Client: The target is a bacterial DUF4367 domain-containing protein, possibly just one domain of it: MKSVRLFFWGLGVGLLGIGIGTISAQAEPAPLFAPILPEIREKLPQGLQMRLPATLPERPETLYPFVKANDRGLQVYLAIDAECDRPSCSVGGASVFTQTGFASWQRKLENAEAIALPNGIQGYYLKLGEGEDADHYVIWQQDGAGYVIGTDSRNTERQELVQIAASMVSEPPIR

The starting design is a 67-residue minibinder: DEYIRLDDVALFMLQFGLNRYLRDNGLDVYDDDYDDDDDDDDDYYYYLAQKNGIDFREFARKNVLPV

Computed backbone of the complex, before any changes:
């Protein structure tokens, strides 16, 4: 029984594979960021890559993203009011900084709590203030840029904030 | 005393602490009349804190960062 050399099955598969190869490894940020993606691309300093999380914790209130940028970085803020575009309306944010914009923080992070992020990246957890009035942050460096996320610890637990940072580390940057 | 320029990362962090304090105490959280025509937001936060009777330098030293 020497039967079967099935060479021709490869031909049919080759034709079907062409369409699949067009799926790009694009970032899929949480839906609330969709309105600001064009502004991020326009305002992002040359040589920086913005990262955004794929998911956020469910919240009862609607949050409204807005962007601020300069030649040292870009910040995304989450406002509680759709008509406010000032940081004073924000309850949290995500940011990227050039090495120049981040330069003073190497020494400040010497005493911060180190945490493990995906892809072998070491991050830092920082709690500023006391008790329920504290803010907390995750800070890391990736691909030559500094990243900071932060929020009020009353609204986002430490583990949730770390998971948001981990999502940002793992997702492709915004292009 | 004199104006102290905080770095961009420090300002990003201090904003949320000041904003939370103002909201929790029922104080003004923004002022549409403030002329903010440059990229440096720390002048705004000195103004906002002072408007609410807060020494922003002392707030920063006490709550977030050394000055």
């Amino acid at each position: 029984m020497k039967s079967v050399r099935l060479f021709f099955w490869g031909l049919g598969v080759g034709l079907l594979g062409i369409g699949i190869g067009t799926i790009s490894a694009q970032a899929e940020p949480a839906p609330l960021f969709a309105p600001i993606l064009p502004e991020i691309r326009e305002k992002l300093p040359q040589g920086l890559q913005m990262r955004l999380p794929a998911t956020l914790p469910e919240r009862p209130e609607t949050l409204y993203p807005f962007v601020k940028a300069n030649d040292r970085g870009l910040q995304v803020y989450l406002a509680i009011d759709a008509e406010c575009d000032r940081p004073s309306c924000s309850v949290g944010g995500a940011s990227v900084f050039t090495q120049t914009g981040f330069a003073s923080w190497q020494r400040k992070l010497e005493n911060a709590e180190a945490i493990a992020l995906p892809n072998g990246i070491q991050g830092y957890y920082l709690k500023l203030g006391e008790g329920e009035d504290a803010d907390h942050y995750v800070i890391w460096q990736q691909d030559g840029a500094g990243y900071v996320i932060g929020t009020d610890s009353r609204n986002t637990e430490r583990q949730e904030l770390v998971q948001i940072a981990a999502s940002m580390v793992s997702e492709p940057p915004i292009r | 005393d004199e104006y102290i320029r905080l770095d961009d990362v420090a300002l990003f962090m201090l904003q949320f602490g000041l904003n939370r304090y103002l909201r929790d105490n029922g104080l003004d959280v923004y002022d549409d009349d403030y002329d903010d025509d440059d990229d440096d937001d720390d002048d705004y936060y000195y103004y906002l804190a002072q408007k609410n009777g807060i020494d922003f330098r002392e707030f920063a030293r006490k709550n977030v960062l050394p000055v």

Where do they meet?

Consultant: The binder's first helix lies across the target's strands, over Tyr77, Gly92, Phe97 and Tyr137. Trp105 and Lys108 flank one end; Arg86, Pro87, Ser88, Asp133 and Asp135 lie toward the other. Residues numbered 68 and above are the target's, and lower numbers are the binder's. Every structure and binding effect here is computed, not measured.

Client: The starting design is our reference, the best so far. Step one is Val9→His with Phe16→Tyr. Val9 packs against Phe97, Phe102 and Trp105, and Phe16 against Tyr77, Val91, Gly92 and Tyr137. Weaker or stronger partner?

Consultant: Much weaker, the predictions suggest, with no reliable placement on the target. Both substitutions bring polar groups into largely nonpolar contacts, so either could be responsible.

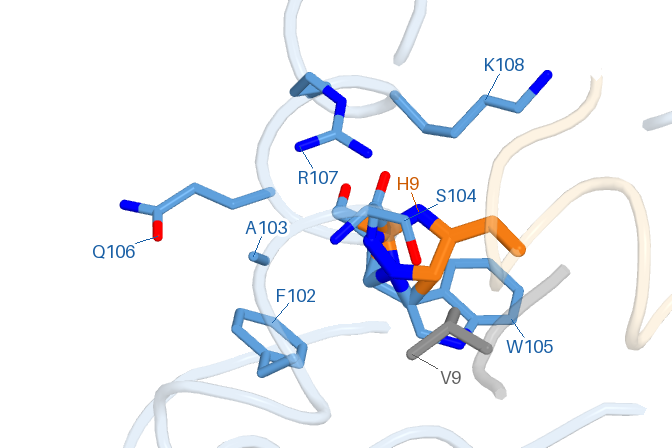
Val9→His near Phe102 and Trp105, with the old side chain gray, the new one orange and target residues blue. Only one of the repeated predictions is pictured each time, with dashes for its possible hydrogen bonds; the text goes by what most predictions agree on, which may be fewer bonds.

Client: Step two combines Phe16→Leu, Tyr30→Phe, Asp41→Trp and Leu48→Ile. Tyr30 rests on Arg86, Asp41 pairs with Lys68, and Leu48 has no lasting contact. True or false: this would outperform the reference.

Consultant: False, a tie is predicted, and the reference stays. Leu16 meets Tyr77, Gly92 and Gly150, Phe30 adds Cys84 and Cys89, and Trp41 trades the salt bridge for packing. Gains and losses may cancel.

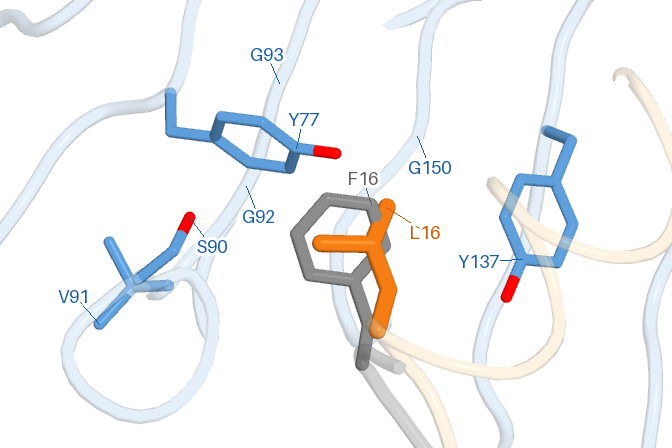
Phe16→Leu near Tyr77, Gly92 and Gly150.

Client: Step three is Val9→Thr, Tyr44→Trp and Leu48→His. Val9 has its aromatic neighbours, while Tyr44 only grazes Arg86 and Ser88. Would it bind weaker or stronger?

Consultant: Weaker, most likely, and the modelled pose is uncertain. Threonine resembles valine in shape, but its hydroxyl may be costly to bury there. The other two substitutions could also contribute.

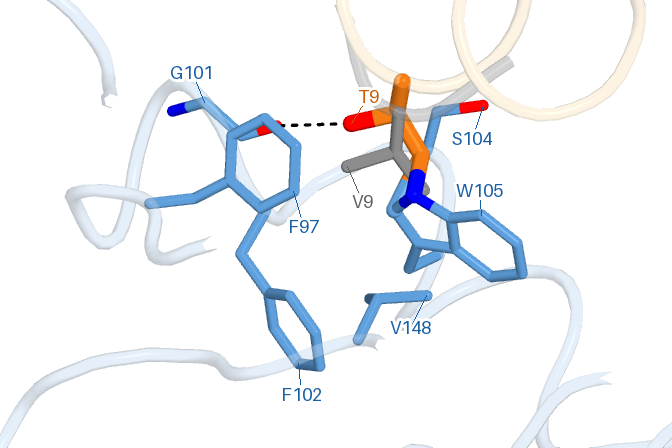
Val9→Thr near Phe97, Phe102 and Trp105.

Client: Step four brings Phe16→Leu, Gly17→Ala and Asn19→Phe. Phe16 covers Gly92, Gly17's backbone hydrogen-bonds to Asp135, and Asn19 bonds to Pro87's backbone and touches Ser88. Is complex formation favoured or disfavoured?

Consultant: Strongly favoured in the predictions, making this the reference. Leu16 sits on Gly92 and Gly150, Phe19 covers Pro87 and Ser88, and Ala17 just brushes Asp135. Aromatic rings pack well on proline, and alanine steadies helices better than glycine. Since Leu16 also appears in a tie, those two may matter more, though neither is isolated.

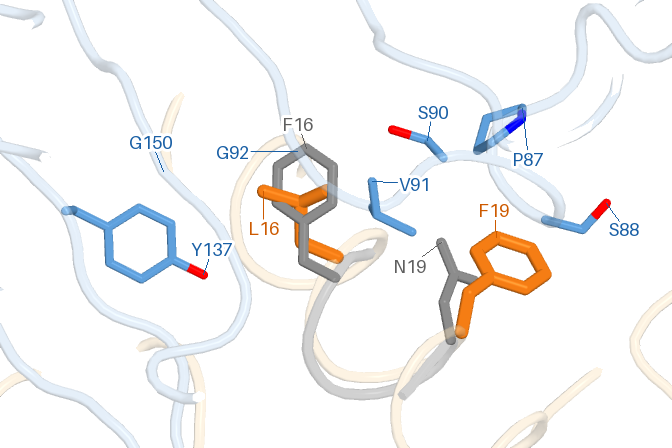
Phe16→Leu and Asn19→Phe near Gly92, Gly150, Pro87 and Ser88.

Client: Step five is Ala10→Glu with Gln15→Lys. Ala10 hardly reaches Trp105; Gln15 hydrogen-bonds to Tyr77 and packs against it and Pro87. Weaker or stronger partner?

Consultant: Stronger, by prediction, so both carry forward. Glu10 lies against Trp105 and forms a salt bridge with Lys108, while Lys15 keeps the Tyr77 bond and Pro87 contact. The added reach and complementary charge at position 10 plausibly help.

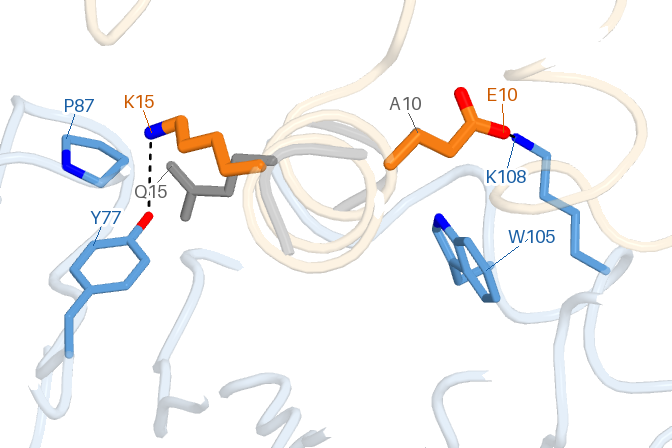
Ala10→Glu and Gln15→Lys near Trp105, Lys108, Tyr77 and Pro87.

Client: Step six is Glu10→Asn with Phe12→Trp. Glu10 pairs with Lys108, and Phe12 nestles among Gln75, Tyr77, Gly93, Ser95 and Val148. True or false: it would beat the reference.

Consultant: False, it is expected to fall far behind, with no dependable pose. Asparagine cannot make the salt bridge, and tryptophan may be too bulky for that hollow.

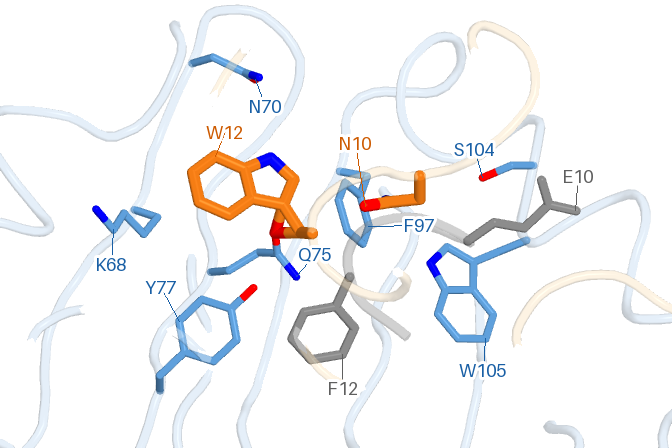
Phe12→Trp and Glu10→Asn near Gln75, Tyr77 and Trp105.

Client: Step seven has Asp8→Tyr, Phe12→Asp and Phe19→Tyr. Asp8 pairs with Arg72 and touches Phe97, Phe12 fills its hollow, and Phe19 covers Pro87. Would binding weaken or strengthen?

Consultant: It is predicted to weaken sharply, and no clear arrangement emerges. Replacing a well-packed ring with a charge at position 12 is my main suspect, though Arg72 also loses its acidic partner.

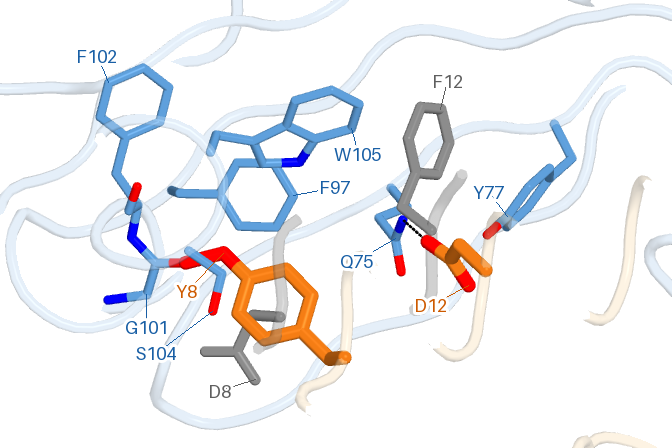
Phe12→Asp and Asp8→Tyr near Gln75, Tyr77 and Phe97.

Client: Step eight is Met13→Val, Lys15→Glu and Arg20→Ala. Met13 touches Trp105, Leu128 and Tyr137; Lys15 bonds to Tyr77; Arg20 pairs with Asp135 and bonds to Asp133's backbone. Is the complex favoured or disfavoured?

Consultant: Heavily disfavoured, as computed, with its geometry unresolved. Valine lacks methionine's reach, alanine cannot engage the aspartates, and position 15 reverses charge. Any of these might hurt.

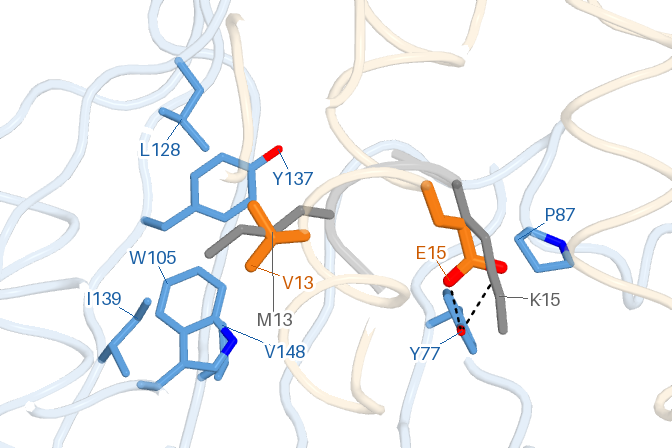
Met13→Val and Lys15→Glu near Trp105, Tyr137, Tyr77 and Pro87.

Client: Step nine is Asp7→Glu, Glu10→Gln and Val64→Leu. Asp7 hydrogen-bonds to Ser104 and Trp105, both acids pair with Lys108, and Val64 skims Leu128. Weaker or stronger partner?

Consultant: Weaker, it appears from the modelling. Glu7 keeps its contacts and Leu64 remains marginal, but Gln10 loses the salt bridge, a plausible cause. Hydrogen bonds from Lys15 to Tyr77 and Arg23 to Ser88 also disappear.

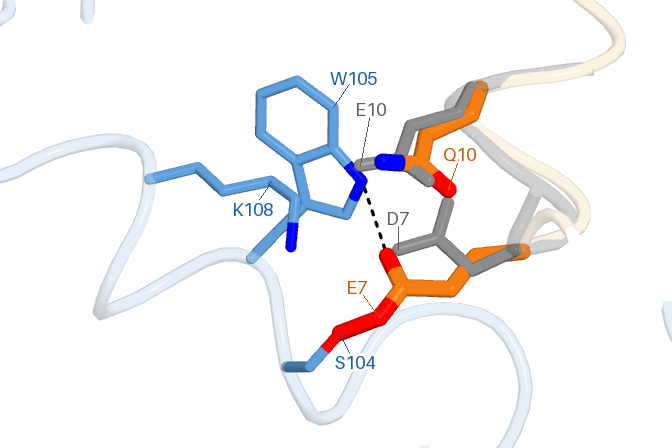
Asp7→Glu and Glu10→Gln near Ser104, Trp105 and Lys108.

Client: Step ten combines Asn25→Arg, Tyr30→Glu, Gln50→Lys and Pro66→Ala. Asn25 and Gln50 make no regular contact, Tyr30 now only grazes Arg86, and Pro66 rests on Trp105 and Lys108. True or false: it would outperform the reference.

Consultant: True, it is predicted to, and becomes the reference. Arg25 pairs with Asp133, and Glu30 pairs with Arg86 and hydrogen-bonds to Ser88. Lys50 stays clear, and Ala66 only brushes Leu128. The new charge pairs probably outweigh the lost proline packing.

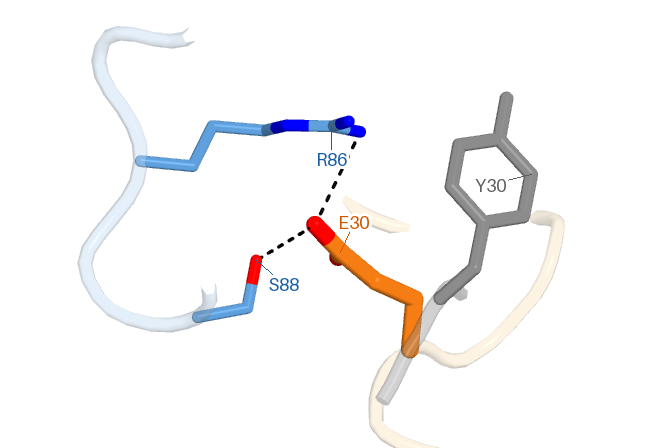
Tyr30→Glu near Arg86 and Ser88.

Client: Step eleven is Asp8→Asn, Lys15→Phe, Val29→Thr and Val64→Met. Asp8 pairs with Arg72, Lys15 touches Pro87, Val29 touches Ser88, and Val64 skims Leu128. Would it bind weaker or stronger?

Consultant: Much weaker, the predictions say. Asn8 keeps its packing without the salt bridge, Phe15 and Thr29 lose their predecessors' contacts, and Met64 adds little. Arg20 and Arg25 also stop pairing with Asp133, so the cost seems spread out.

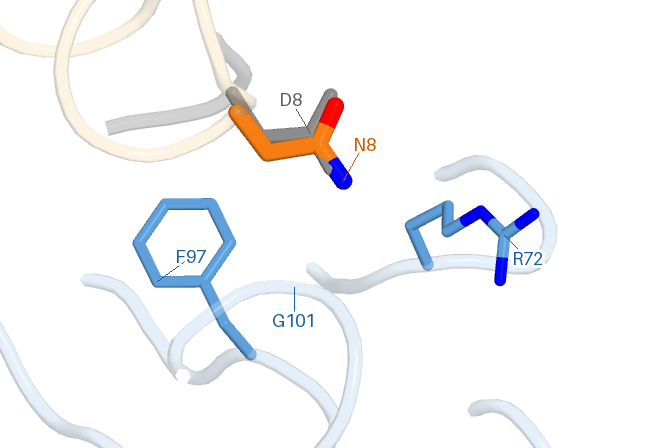
Asp8→Asn near Arg72 and Phe97.

Client: Step twelve is Val29→Pro with Asp39→Glu. Val29 lies on Ser88, and Asp39 against Lys68 and Pro87. Is complex formation favoured or disfavoured?

Consultant: Neither, as modelled, so the reference stands. Pro29 still touches Ser88. The longer Glu39 gains a salt bridge with Lys68, perhaps too exposed to water to add much.

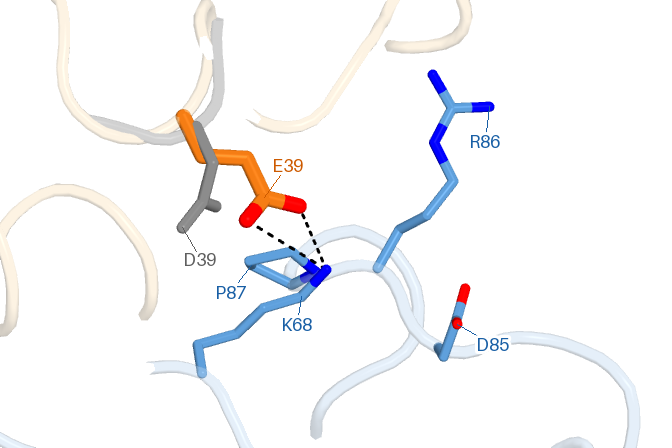
Asp39→Glu near Lys68 and Pro87.

Client: Step thirteen has Leu16→Phe, Phe19→Pro and Glu30→Tyr. Leu16 touches Tyr77, Gly92 and Gly150, Phe19 covers Pro87 and Ser88, and Glu30 engages Arg86 and Ser88. Weaker or stronger partner?

Consultant: A far weaker one is predicted, with no trustworthy pose. Phe16 and Tyr30 are both accommodated in the starting design, so I suspect proline, which removes the aromatic ring and tends to break helices.

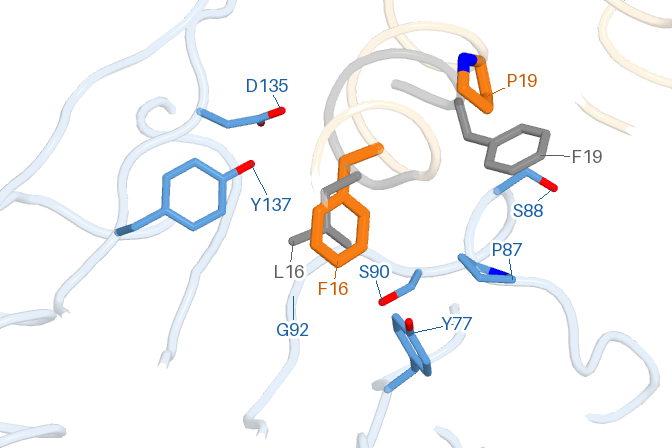
Leu16→Phe and Phe19→Pro near Tyr77, Gly92, Pro87 and Ser88.

Client: Step fourteen is Arg23→Lys, Val29→Ala and Asp39→Thr. Arg23 bonds to the backbone of Ser88 and Ser90, Val29 touches Ser88, and Asp39 touches Lys68 and Pro87. True or false: it would beat the reference.

Consultant: False, it is expected to underperform. Lys23 keeps both bonds, but Ala29 scarcely reaches Ser88, Thr39 loses contact, and Asp36 no longer pairs with Lys68. Several peripheral losses may add up.

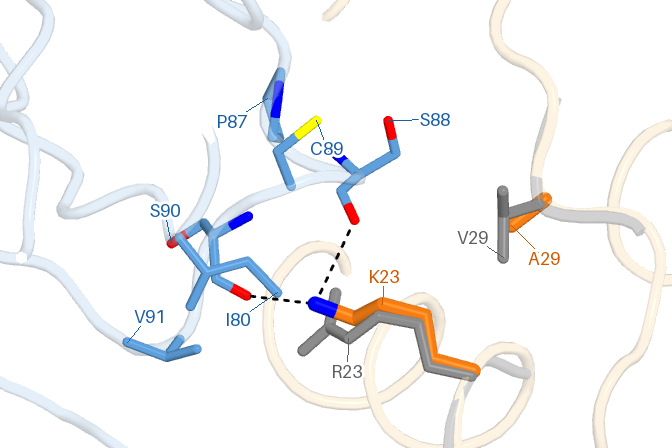
Arg23→Lys and Val29→Ala near Ser88 and Ser90.

Client: Step fifteen is Asp39→Glu with Asp43→Glu. Asp39 adjoins Lys68 and Pro87; Asp43 has no persistent partner. Would it bind weaker or stronger?

Consultant: Probably neither; the predictions are roughly equal. Glu39 again pairs with Lys68 and Glu43 stays clear. Both preserve charge, which may explain the small effect.

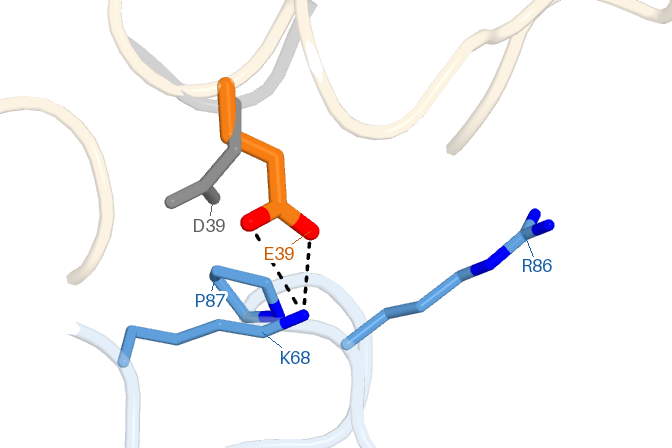
Asp39→Glu beside Lys68, Arg86 and Pro87.

Client: Step sixteen brings Asp8→Glu, Phe12→Lys and Ala17→His. Asp8 pairs with Arg72, Phe12 occupies the hollow by Tyr77, and Ala17's backbone bonds to Asp135. Is the complex favoured or disfavoured?

Consultant: Strongly disfavoured in the prediction, and the binder sits differently. Glu8 moves to Ser104, Lys12 just grazes Gln75, and His17 bonds to Asp135. Losing the ring at position 12 probably removes an anchor.

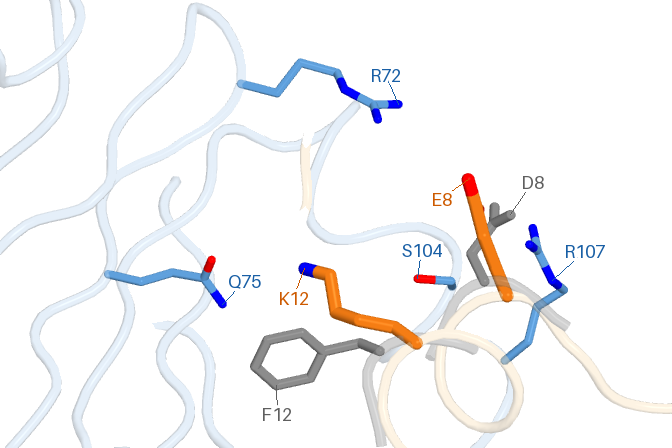
Phe12→Lys and Asp8→Glu near Arg72, Gln75 and Ser104, with the old binder laid onto the new pose.

Client: Step seventeen is Val9→Lys with Arg25→Asn. Val9 packs against Phe97, Phe102, Trp105 and Val148, and Arg25 pairs with Asp133. Weaker or stronger partner?

Consultant: Much weaker by prediction, with no settled placement. Earlier references tolerate Asn25, so the likelier cause is lysine's charge in a hydrophobic pocket.

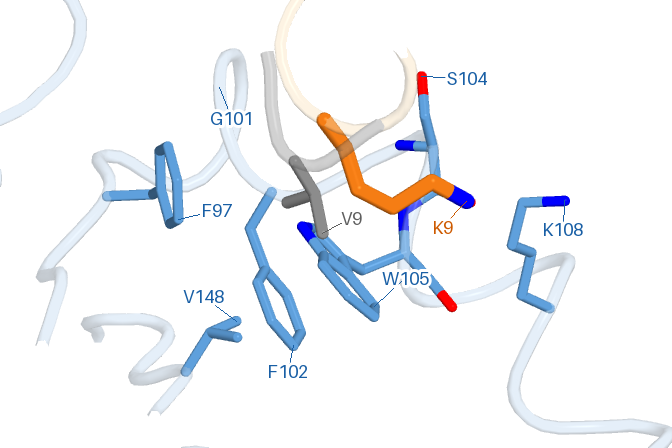
Val9→Lys near Phe97, Phe102, Trp105 and Val148.

Client: Step eighteen is Asp32→Glu with Asp39→Glu. Asp32 has no lasting contact, and Asp39 touches Lys68 and Pro87. True or false: it would outperform the reference.

Consultant: False, the two are predicted to tie. Glu32 finds no partner, and Glu39's salt bridge with Lys68 again brings no evident benefit.

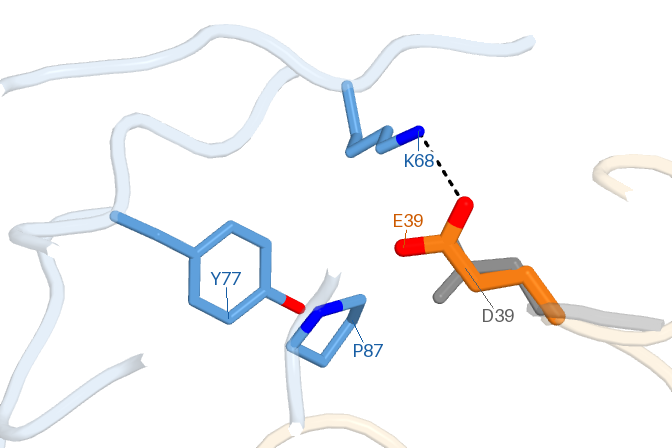
Asp39→Glu near Lys68, Tyr77 and Pro87.

Client: Which design is best overall?

Consultant: The one from step ten, which also carries the substitutions of steps four and five. It is predicted to bind far better than the start, with a confidently modelled interface: DEYIRLDDVELFMLKLALFRYLRDRGLDVEDDDYDDDDDDDDDYYYYLAKKNGIDFREFARKNVLAV

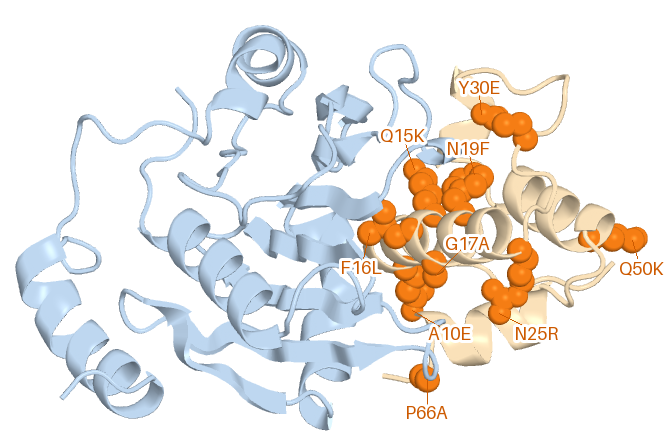
The whole final complex, with the target pale blue, the binder pale orange and side chains differing from the start as orange spheres.

Client: What does this target want from a binder?

Consultant: The predictions favour an unbroken helix with a nonpolar face: Val9 in the aromatic pocket, Phe12 beside Tyr77, Met13 reaching Trp105 and Tyr137, Leu16 over Gly92 and Gly150, and Phe19 on Pro87, with helix-friendly alanine at 17.

Around that face they favour complementary charges: acids at 7 and 10 for Lys108, at 8 for Arg72 and at 30 for Arg86, and arginines at 20 and 25 for the Asp133 and Asp135 patch. A basic residue at 23 bonds to the backbone of Ser88 and Ser90, and either acid serves at 39.

Because substitutions come in groups, individual roles remain inferences. Still, the predictions argue against polar or charged side chains at 9, extra bulk or charge at 12, proline within the helix, and neutralising the acids at 8 and 10.